The target was the ribosomal protein eL8/eL30/eS12/Gadd45 domain-containing protein from leotiomyceta.

Target sequence: MAGKKSKKGTDNINSRLALVMKSGKVTLGAKSTLKTLRSGKAKLVIIAANAPPLRKSELEYYAMLAKTPVHHFSGNNIELGTACGKLFRCATMAILDAGDSDILAVQ

Starting minibinder sequence: GISPGEEEEIIQEVLAVLELSREISALELQQRIIKIAQRHRLSQADYFRIVDKAVEIFKRRLKERGEPPSDAFEDFAEMWEP

This is the structural model for those sequences.
């Protein structure tokens, strides 16, 4: 049946993020994310809905130069941190290694 | 809940981690601070409140020392913006 995984959420991003946090490698924060974009290590950038617009625009520009996809998370920084399965807020993050997650395949 | 004495102890533990911000990443800062919260069995509300307090104290320390925040601390503090 074609819709099996859609029942778990709108695009199942939350479970994919939780798995990256358990099995992969990420960096948190805008400055660290920019560094990984400039060095070519970022595989995906995720930006929370309430990230300041100037910061979002800068991240998008560097991601474009690095040819790195950007996912605009529909929730705020609290919701993104919760999606990562932890007690933190997260406005900006980069995935360096997806580990066991298929998050890069759905971007 | 937690007592005022326990809260102060936790704040000092978080501050000690923040003092490492020139040596470790924002992710590692976060991971260490989460472990502190788990060890003390903090509710999410207490965790956010206590970390907010520690961040403000650390900002004051940096200003009083005349030191700019490190990139790791700025990345970490960004997470705590409302």

All structures and outcomes described here were computed, and none was tested by experiment.

The first candidate changed the binder's Asp71 to Ala, in helix 4, and according to the model this greatly decreased binding. Asp71 had rested against the target's Lys31 and formed a salt bridge with its Lys35. The alanine variant could not be placed reliably on the target, which suggested that a negative charge beside these lysines helped anchor the helix. The starting design remained the current lead.

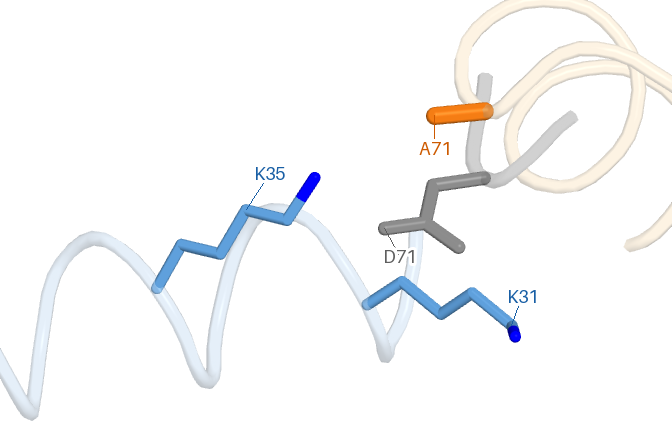
Asp71 to Ala, with the old side chain in gray, the new one in orange and the target's Lys31 and Lys35 in blue. Throughout, dashed lines are the polar contacts of just the one model drawn; the text goes by what most predictions agree on, which may be fewer bonds.

Under Asp75 to Ala together with Glu81 to Arg, the binder's predicted affinity moved sharply downward. Asp75, in helix 4, had hydrogen-bonded to the target backbone at Ala30, Lys31 and Ser32. Glu81, in the terminal loop, had made a salt bridge with the target's Arg55. Alanine's side chain cannot accept hydrogen bonds and arginine reverses the charge, so either mutation could have hurt. No dependable complex emerged to tell them apart.

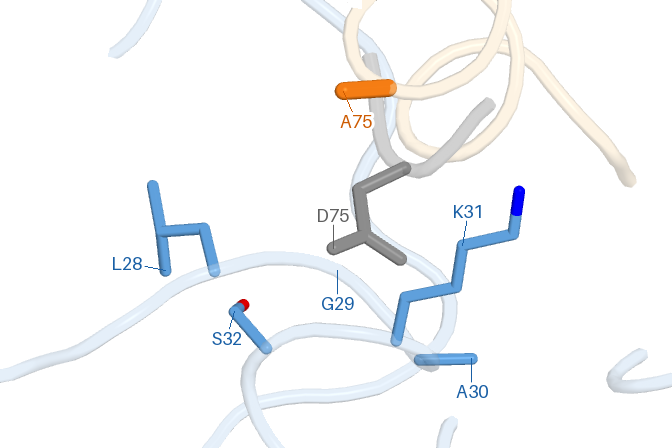
Asp75 to Ala, beside the target's Leu28 through Ser32.

Taken as a pair, Gln30 to Ile and Glu78 to Pro appeared to disfavor modelled binding strongly. The binder's Gln30, in helix 2, had lain against the target's Phe88, while Glu78, in helix 4, had paired with the target's Arg55 and hydrogen-bonded to its Thr92 and Ala30 backbone. The variant's position was uncertain. Proline removes the charge and tends to break helices, making it the likelier culprit, although its effect was not isolated.

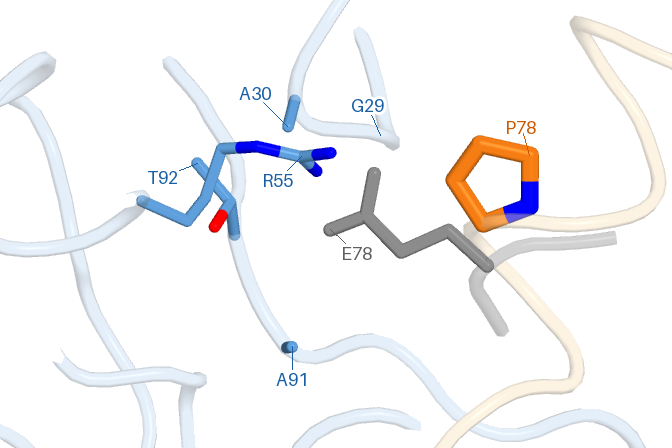
Glu78 to Pro, near the target's Ala30, Arg55, Ala91 and Thr92.

The candidate combining Ile34 to Gln with Asp75 to His was predicted to bind less strongly than the current lead. Ile34, in helix 2, had made a nonpolar contact with the target's Phe88, for which polar glutamine was probably less suited. Histidine put a bulky, mostly neutral ring where a carboxylate had met the target backbone. Without a trustworthy structure, the loss could not be divided between them.

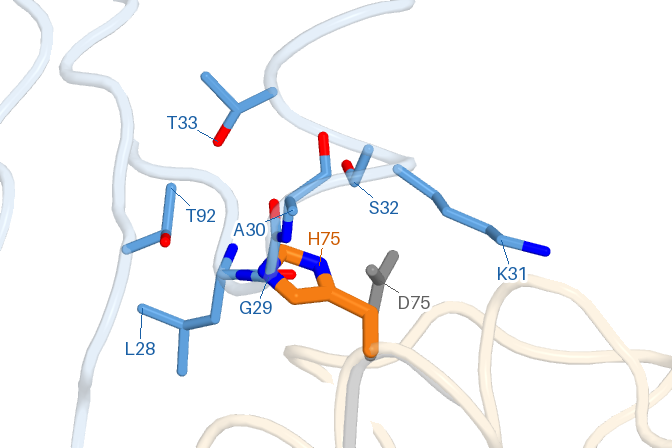
Asp75 to His, with the variant overlaid on the earlier design's pose, near the target's Leu28 through Thr33 and Thr92.

Once Trp80 to Tyr was in the sequence, computed affinity was higher. At the end of helix 4, tryptophan had leaned on the target's Arg89 and hydrogen-bonded to it through the binder backbone, whereas tyrosine only grazed it. However, the binder's Met79 traded its packing against Arg89 for a hydrogen bond between their backbones and reached the target's Phe88, and Ile34 reached the target's Leu87. The smaller ring may have let its neighbors settle better. This candidate became the current lead.

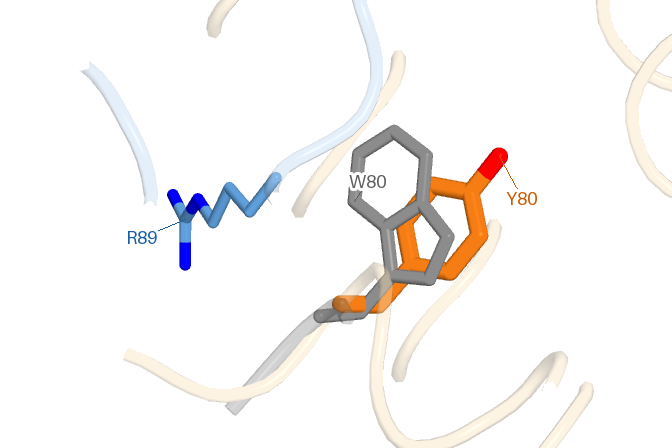
Trp80 to Tyr, beside the target's Arg89.

What Ala26 to Trp plus Asp75 to His did to predicted binding was reduce it. In helix 2, Ala26 had had no lasting contact, and tryptophan merely brushed the target's Leu28. Histidine hydrogen-bonded to the Leu28 backbone but gave up aspartate's bonds to the target's Ala30, Lys31 and Ser32, and the binder's Asp71 lost its salt bridge to the target's Lys35. Gains elsewhere, including a salt bridge from Asp52 to the target's Arg89, apparently did not compensate.

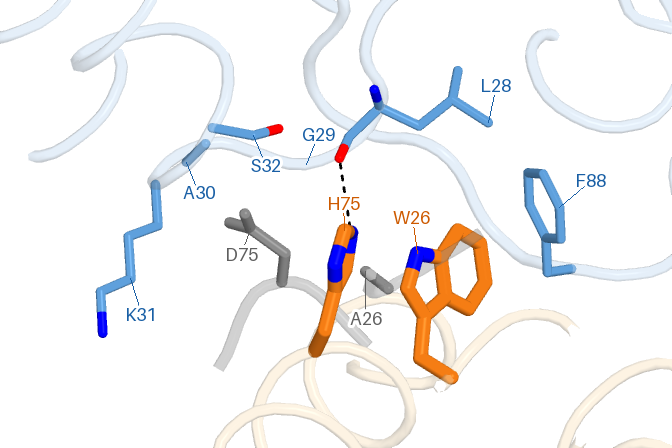
Asp75 to His and Ala26 to Trp, with the target's Leu28 through Ser32 and Phe88.

According to the model, Gln30 to Leu increased binding. Both side chains sat against the target's Phe88, but leucine offered the aromatic ring a wholly nonpolar surface, which was probably easier to bury than an amide. The binder's Tyr80 also settled onto the target's Leu87 and Phe88 and hydrogen-bonded to the Leu87 backbone, although the binder's Glu74 and Glu78 lost some packing. Leu30 joined Tyr80 in the current lead.

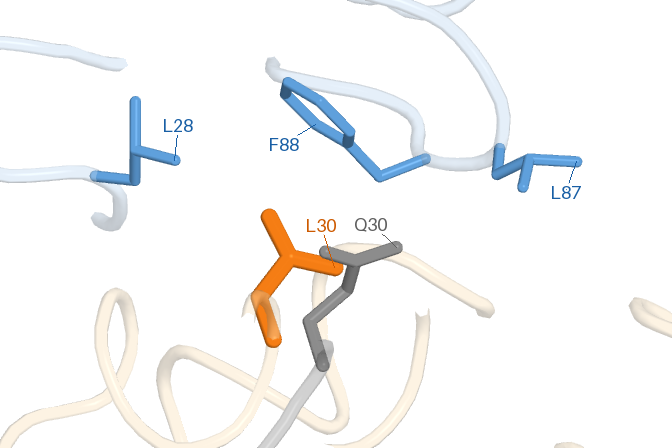
Gln30 to Leu, among the target's Leu28, Leu87 and Phe88.

Under Asp52 to Asn and Glu81 to Ala, expected affinity moved downward. Position 52, in helix 3, had no persistent target contact before or after, and position 81 kept its backbone hydrogen bond to the target's Arg89. The binder's Ile34 and Tyr80 lost contact with the target's Leu87, while other contacts formed. The mutated residues' own contacts did not explain the result, though removing negative charge near a basic surface may have mattered.

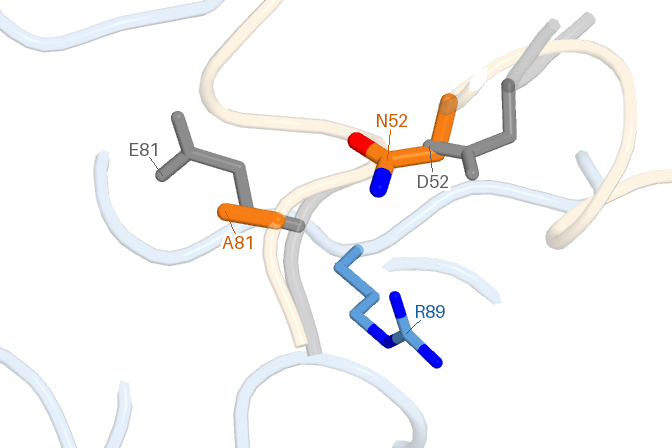
Glu81 to Ala and Asp52 to Asn, with the target's Arg89.

Taken together, Glu74 to Asp and Asp75 to Ala appeared to disfavor computed binding heavily. Glu74, in helix 4, had formed a salt bridge with the target's Lys31, and aspartate kept that charge on a shorter arm. Alanine again removed the group that had gripped the target backbone. No reliable arrangement was found, and suspicion fell on position 75 without clearing position 74.

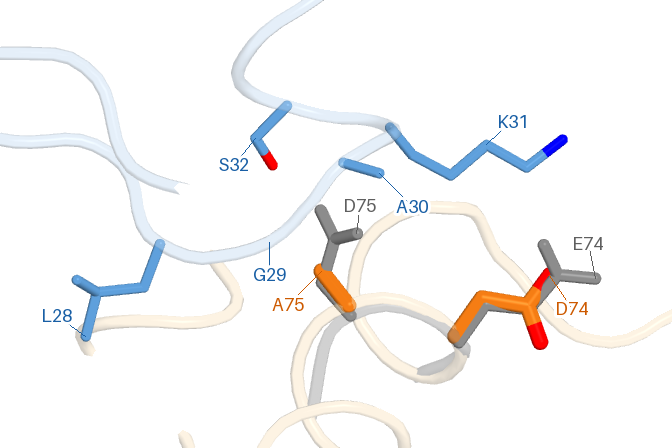
Asp75 to Ala and Glu74 to Asp, superimposed on the earlier design's pose, beside the target's Leu28 through Ser32.

The candidate carrying Tyr47 to Val and Asp75 to Asn was predicted to bind far less strongly than the current lead. Valine, in helix 3, kept tyrosine's contact with the target's Leu87. Asparagine retained a hydrogen bond to the target's Ser32 but lost those to the backbone of Ala30, Lys31 and Ser32. These residues begin a target helix, where exposed backbone NH groups favor a negative partner. A neutral amide of similar size was probably a poor substitute.

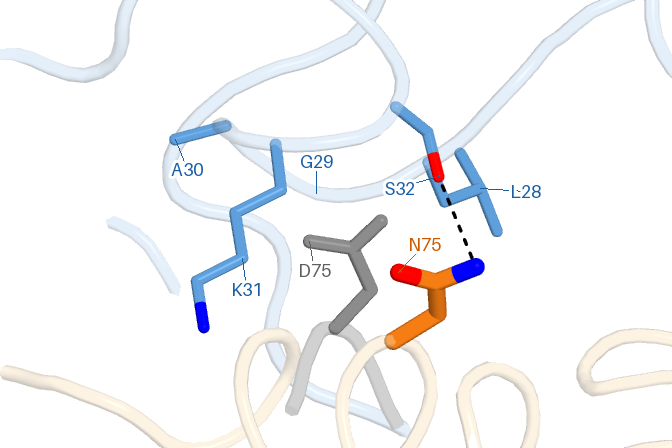
Asp75 to Asn, facing the target's Leu28 through Ser32.

Once Pro82 to Asp was in the sequence, predicted affinity was essentially unchanged. The binder's terminal proline had only skimmed the target's Asn77 and Arg89. Aspartate made a salt bridge with Arg89, while the binder's Glu78 lost its hydrogen bond to the target's Ala30 backbone. The changes may have cancelled, or an ion pair at a mobile chain end may have been worth little. The mutation was not kept.

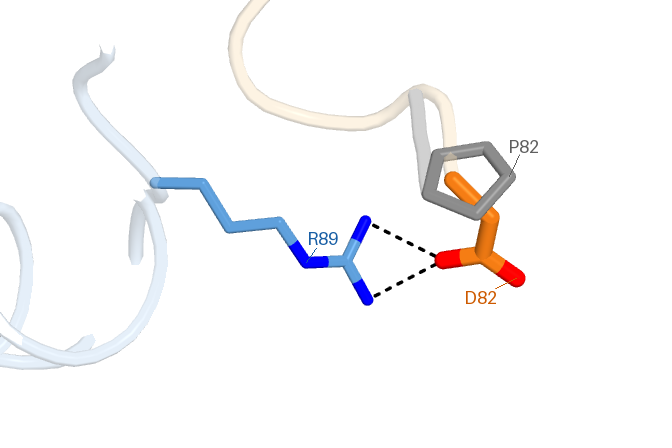
Pro82 to Asp, beside the target's Arg89.

The combined effect of Leu30 to Gln and Ile34 to Glu was to reduce modelled binding. Glutamine still met the target's Phe88, but it undid the earlier favorable mutation. Glutamate scarcely reached the target's Leu87, against which isoleucine had rested, and the binder's Gln44, Tyr47 and Phe48 also came away from that leucine. Polar side chains on this face of helix 2 seemed ill matched to the nonpolar patch.

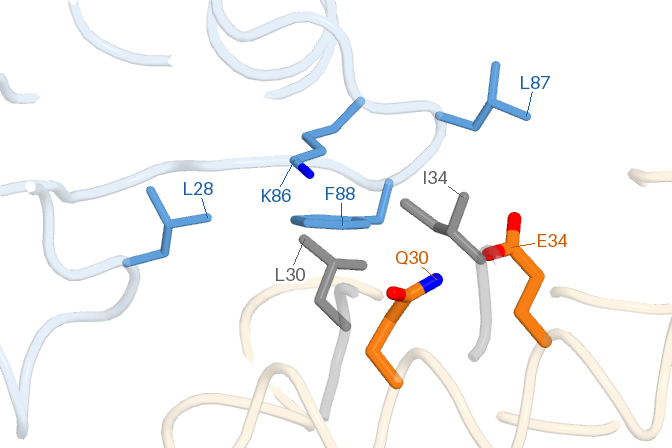
Leu30 to Gln and Ile34 to Glu, with the target's Leu28, Lys86, Leu87 and Phe88.

According to the model, Met79 to Trp severely decreased binding. Methionine, in helix 4, had fitted against the target's Leu28 and Phe88 while its backbone hydrogen-bonded to that of Arg89. The variant had no well-defined placement. Tryptophan is also hydrophobic, so the likely problem was shape, with a large, rigid ring system replacing a slim, flexible chain.

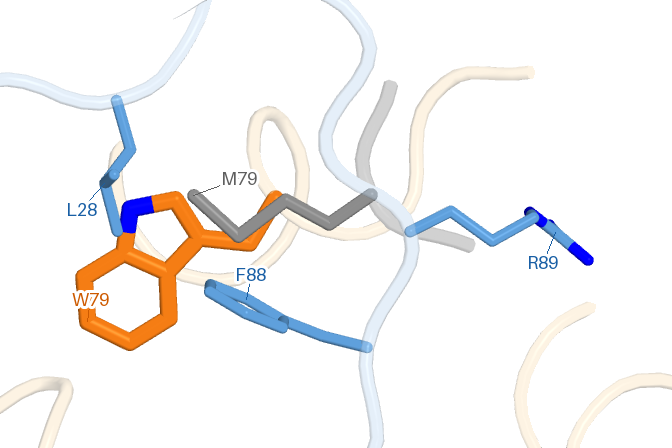
Met79 to Trp, among the target's Leu28, Phe88 and Arg89.

Taken on its own, Tyr47 to Val appeared to favor predicted binding. Valine touched the target's Leu87 more lightly than tyrosine had, but the binder's Leu27, Ile34 and Met79 gained contacts with the target's Leu28, Phe88 and Arg89, respectively. Less bulk may have allowed a closer fit nearby. This candidate became the current lead, and it pointed to Asp75 to Asn as the cause of the loss when the two mutations were combined.

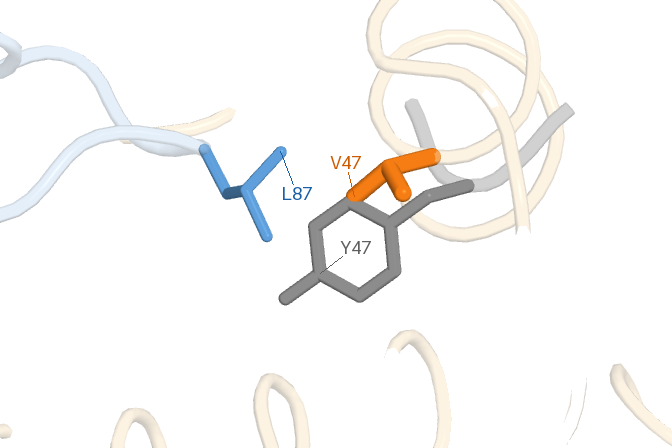
Tyr47 to Val, next to the target's Leu87.

The candidate with Glu81 to Ala alone was expected to bind about as strongly as the current lead. The hydrogen bond to the target's Arg89 came from the binder backbone, so alanine preserved it. The mutation was not carried forward, but it suggested that Asp52 to Asn, alone or in combination, had been behind the earlier pair's decline.

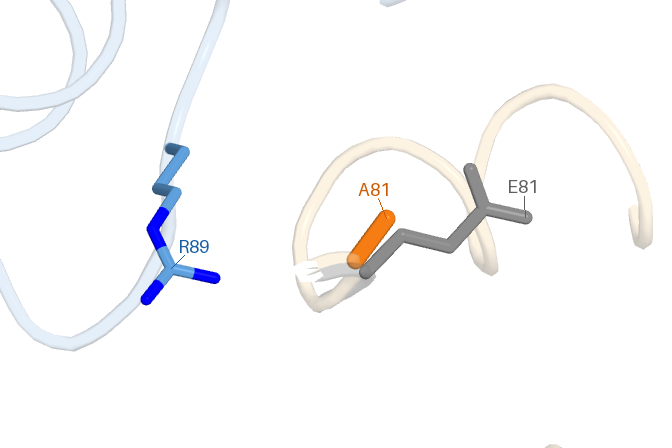
Glu81 to Ala, near the target's Arg89.

Once Gln38 to Lys and Gln44 to Glu were in the sequence, computed affinity was higher. In helix 2, Gln38 had made no stable contact, and lysine just reached the target's Leu87. In helix 3, glutamate lay against Leu87 as glutamine had. These contacts did not account for the gain, and neither mutation could be credited separately. Both entered the current lead.

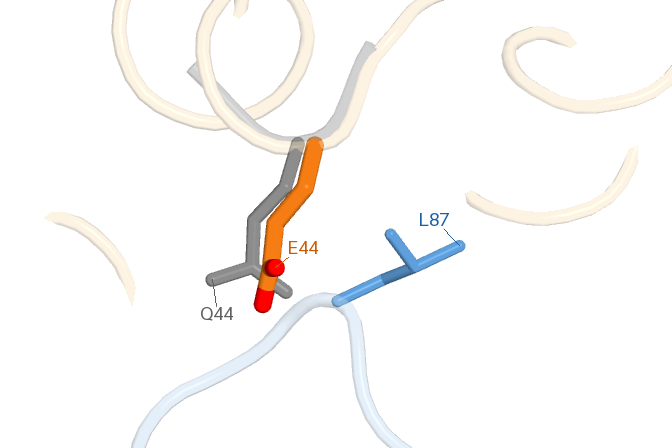
Gln44 to Glu, alongside the target's Leu87.

What Asp75 to Tyr did to predicted binding was reduce it drastically. The ring lay against the target's Lys31 and Ser32 but made none of aspartate's hydrogen bonds, and the binder's Asp71 lost its salt bridge with the target's Lys35. As a single mutation, it supported the inference that the start of this target helix needed a compact carboxylate. Aspartate was retained.

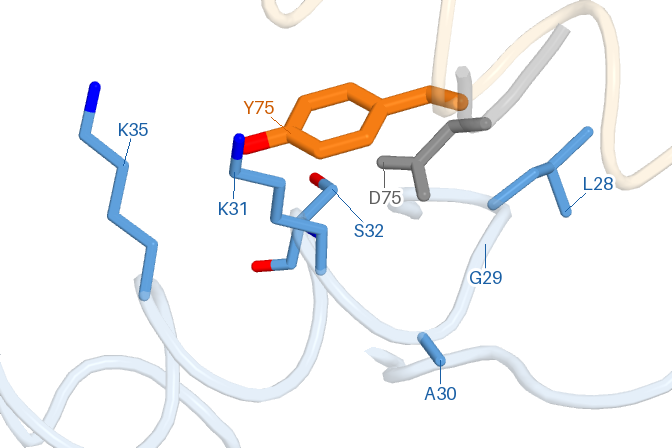
Asp75 to Tyr, with the target's Leu28 through Ser32 and Lys35.

The best design overall carried Gln30 to Leu, Gln38 to Lys, Gln44 to Glu, Tyr47 to Val and Trp80 to Tyr. It was predicted to bind far better than the starting design, and its interface was modelled with confidence.

Final sequence: GISPGEEEEIIQEVLAVLELSREISALELLQRIIKIAKRHRLSEADVFRIVDKAVEIFKRRLKERGEPPSDAFEDFAEMYEP

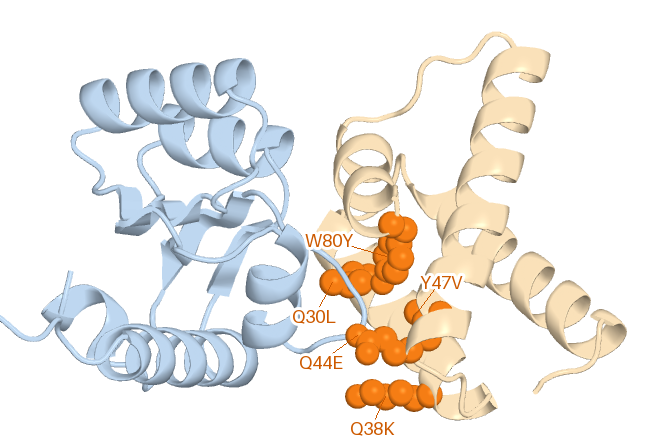
The whole final complex, with the target in pale blue, the binder in pale orange and the side chains that differ from the start as orange spheres.

The predictions favored a binder that met the target's basic residues with an acidic helix 4. Asp75 capped the target helix at Ala30 through Ser32, and every candidate that replaced it fared worse. Asp71 paired with the target's Lys31 and Lys35. Glu74 and Glu78 paired with the target's Lys31 and Arg55, respectively, although neither was mutated alone.

Against the target's Leu28, Leu87 and Phe88, the predictions favored hydrophobic side chains of the right size. Leu27, Leu30, Ile34, Phe48 and Met79 supplied much of this binder surface, with valine preferred to tyrosine at position 47 and tyrosine to tryptophan at position 80. The binder's Lys38 and Glu44 were favored as a pair, and its Asp52 seemed worth keeping, while the single mutations at positions 81 and 82 mattered little. The changes to avoid were loss of the carboxylate at binder position 71 or 75 and a bulky ring at 79, along with a polar residue at 30 and, on the less direct evidence of paired mutations, a polar residue at 34 or proline at 78.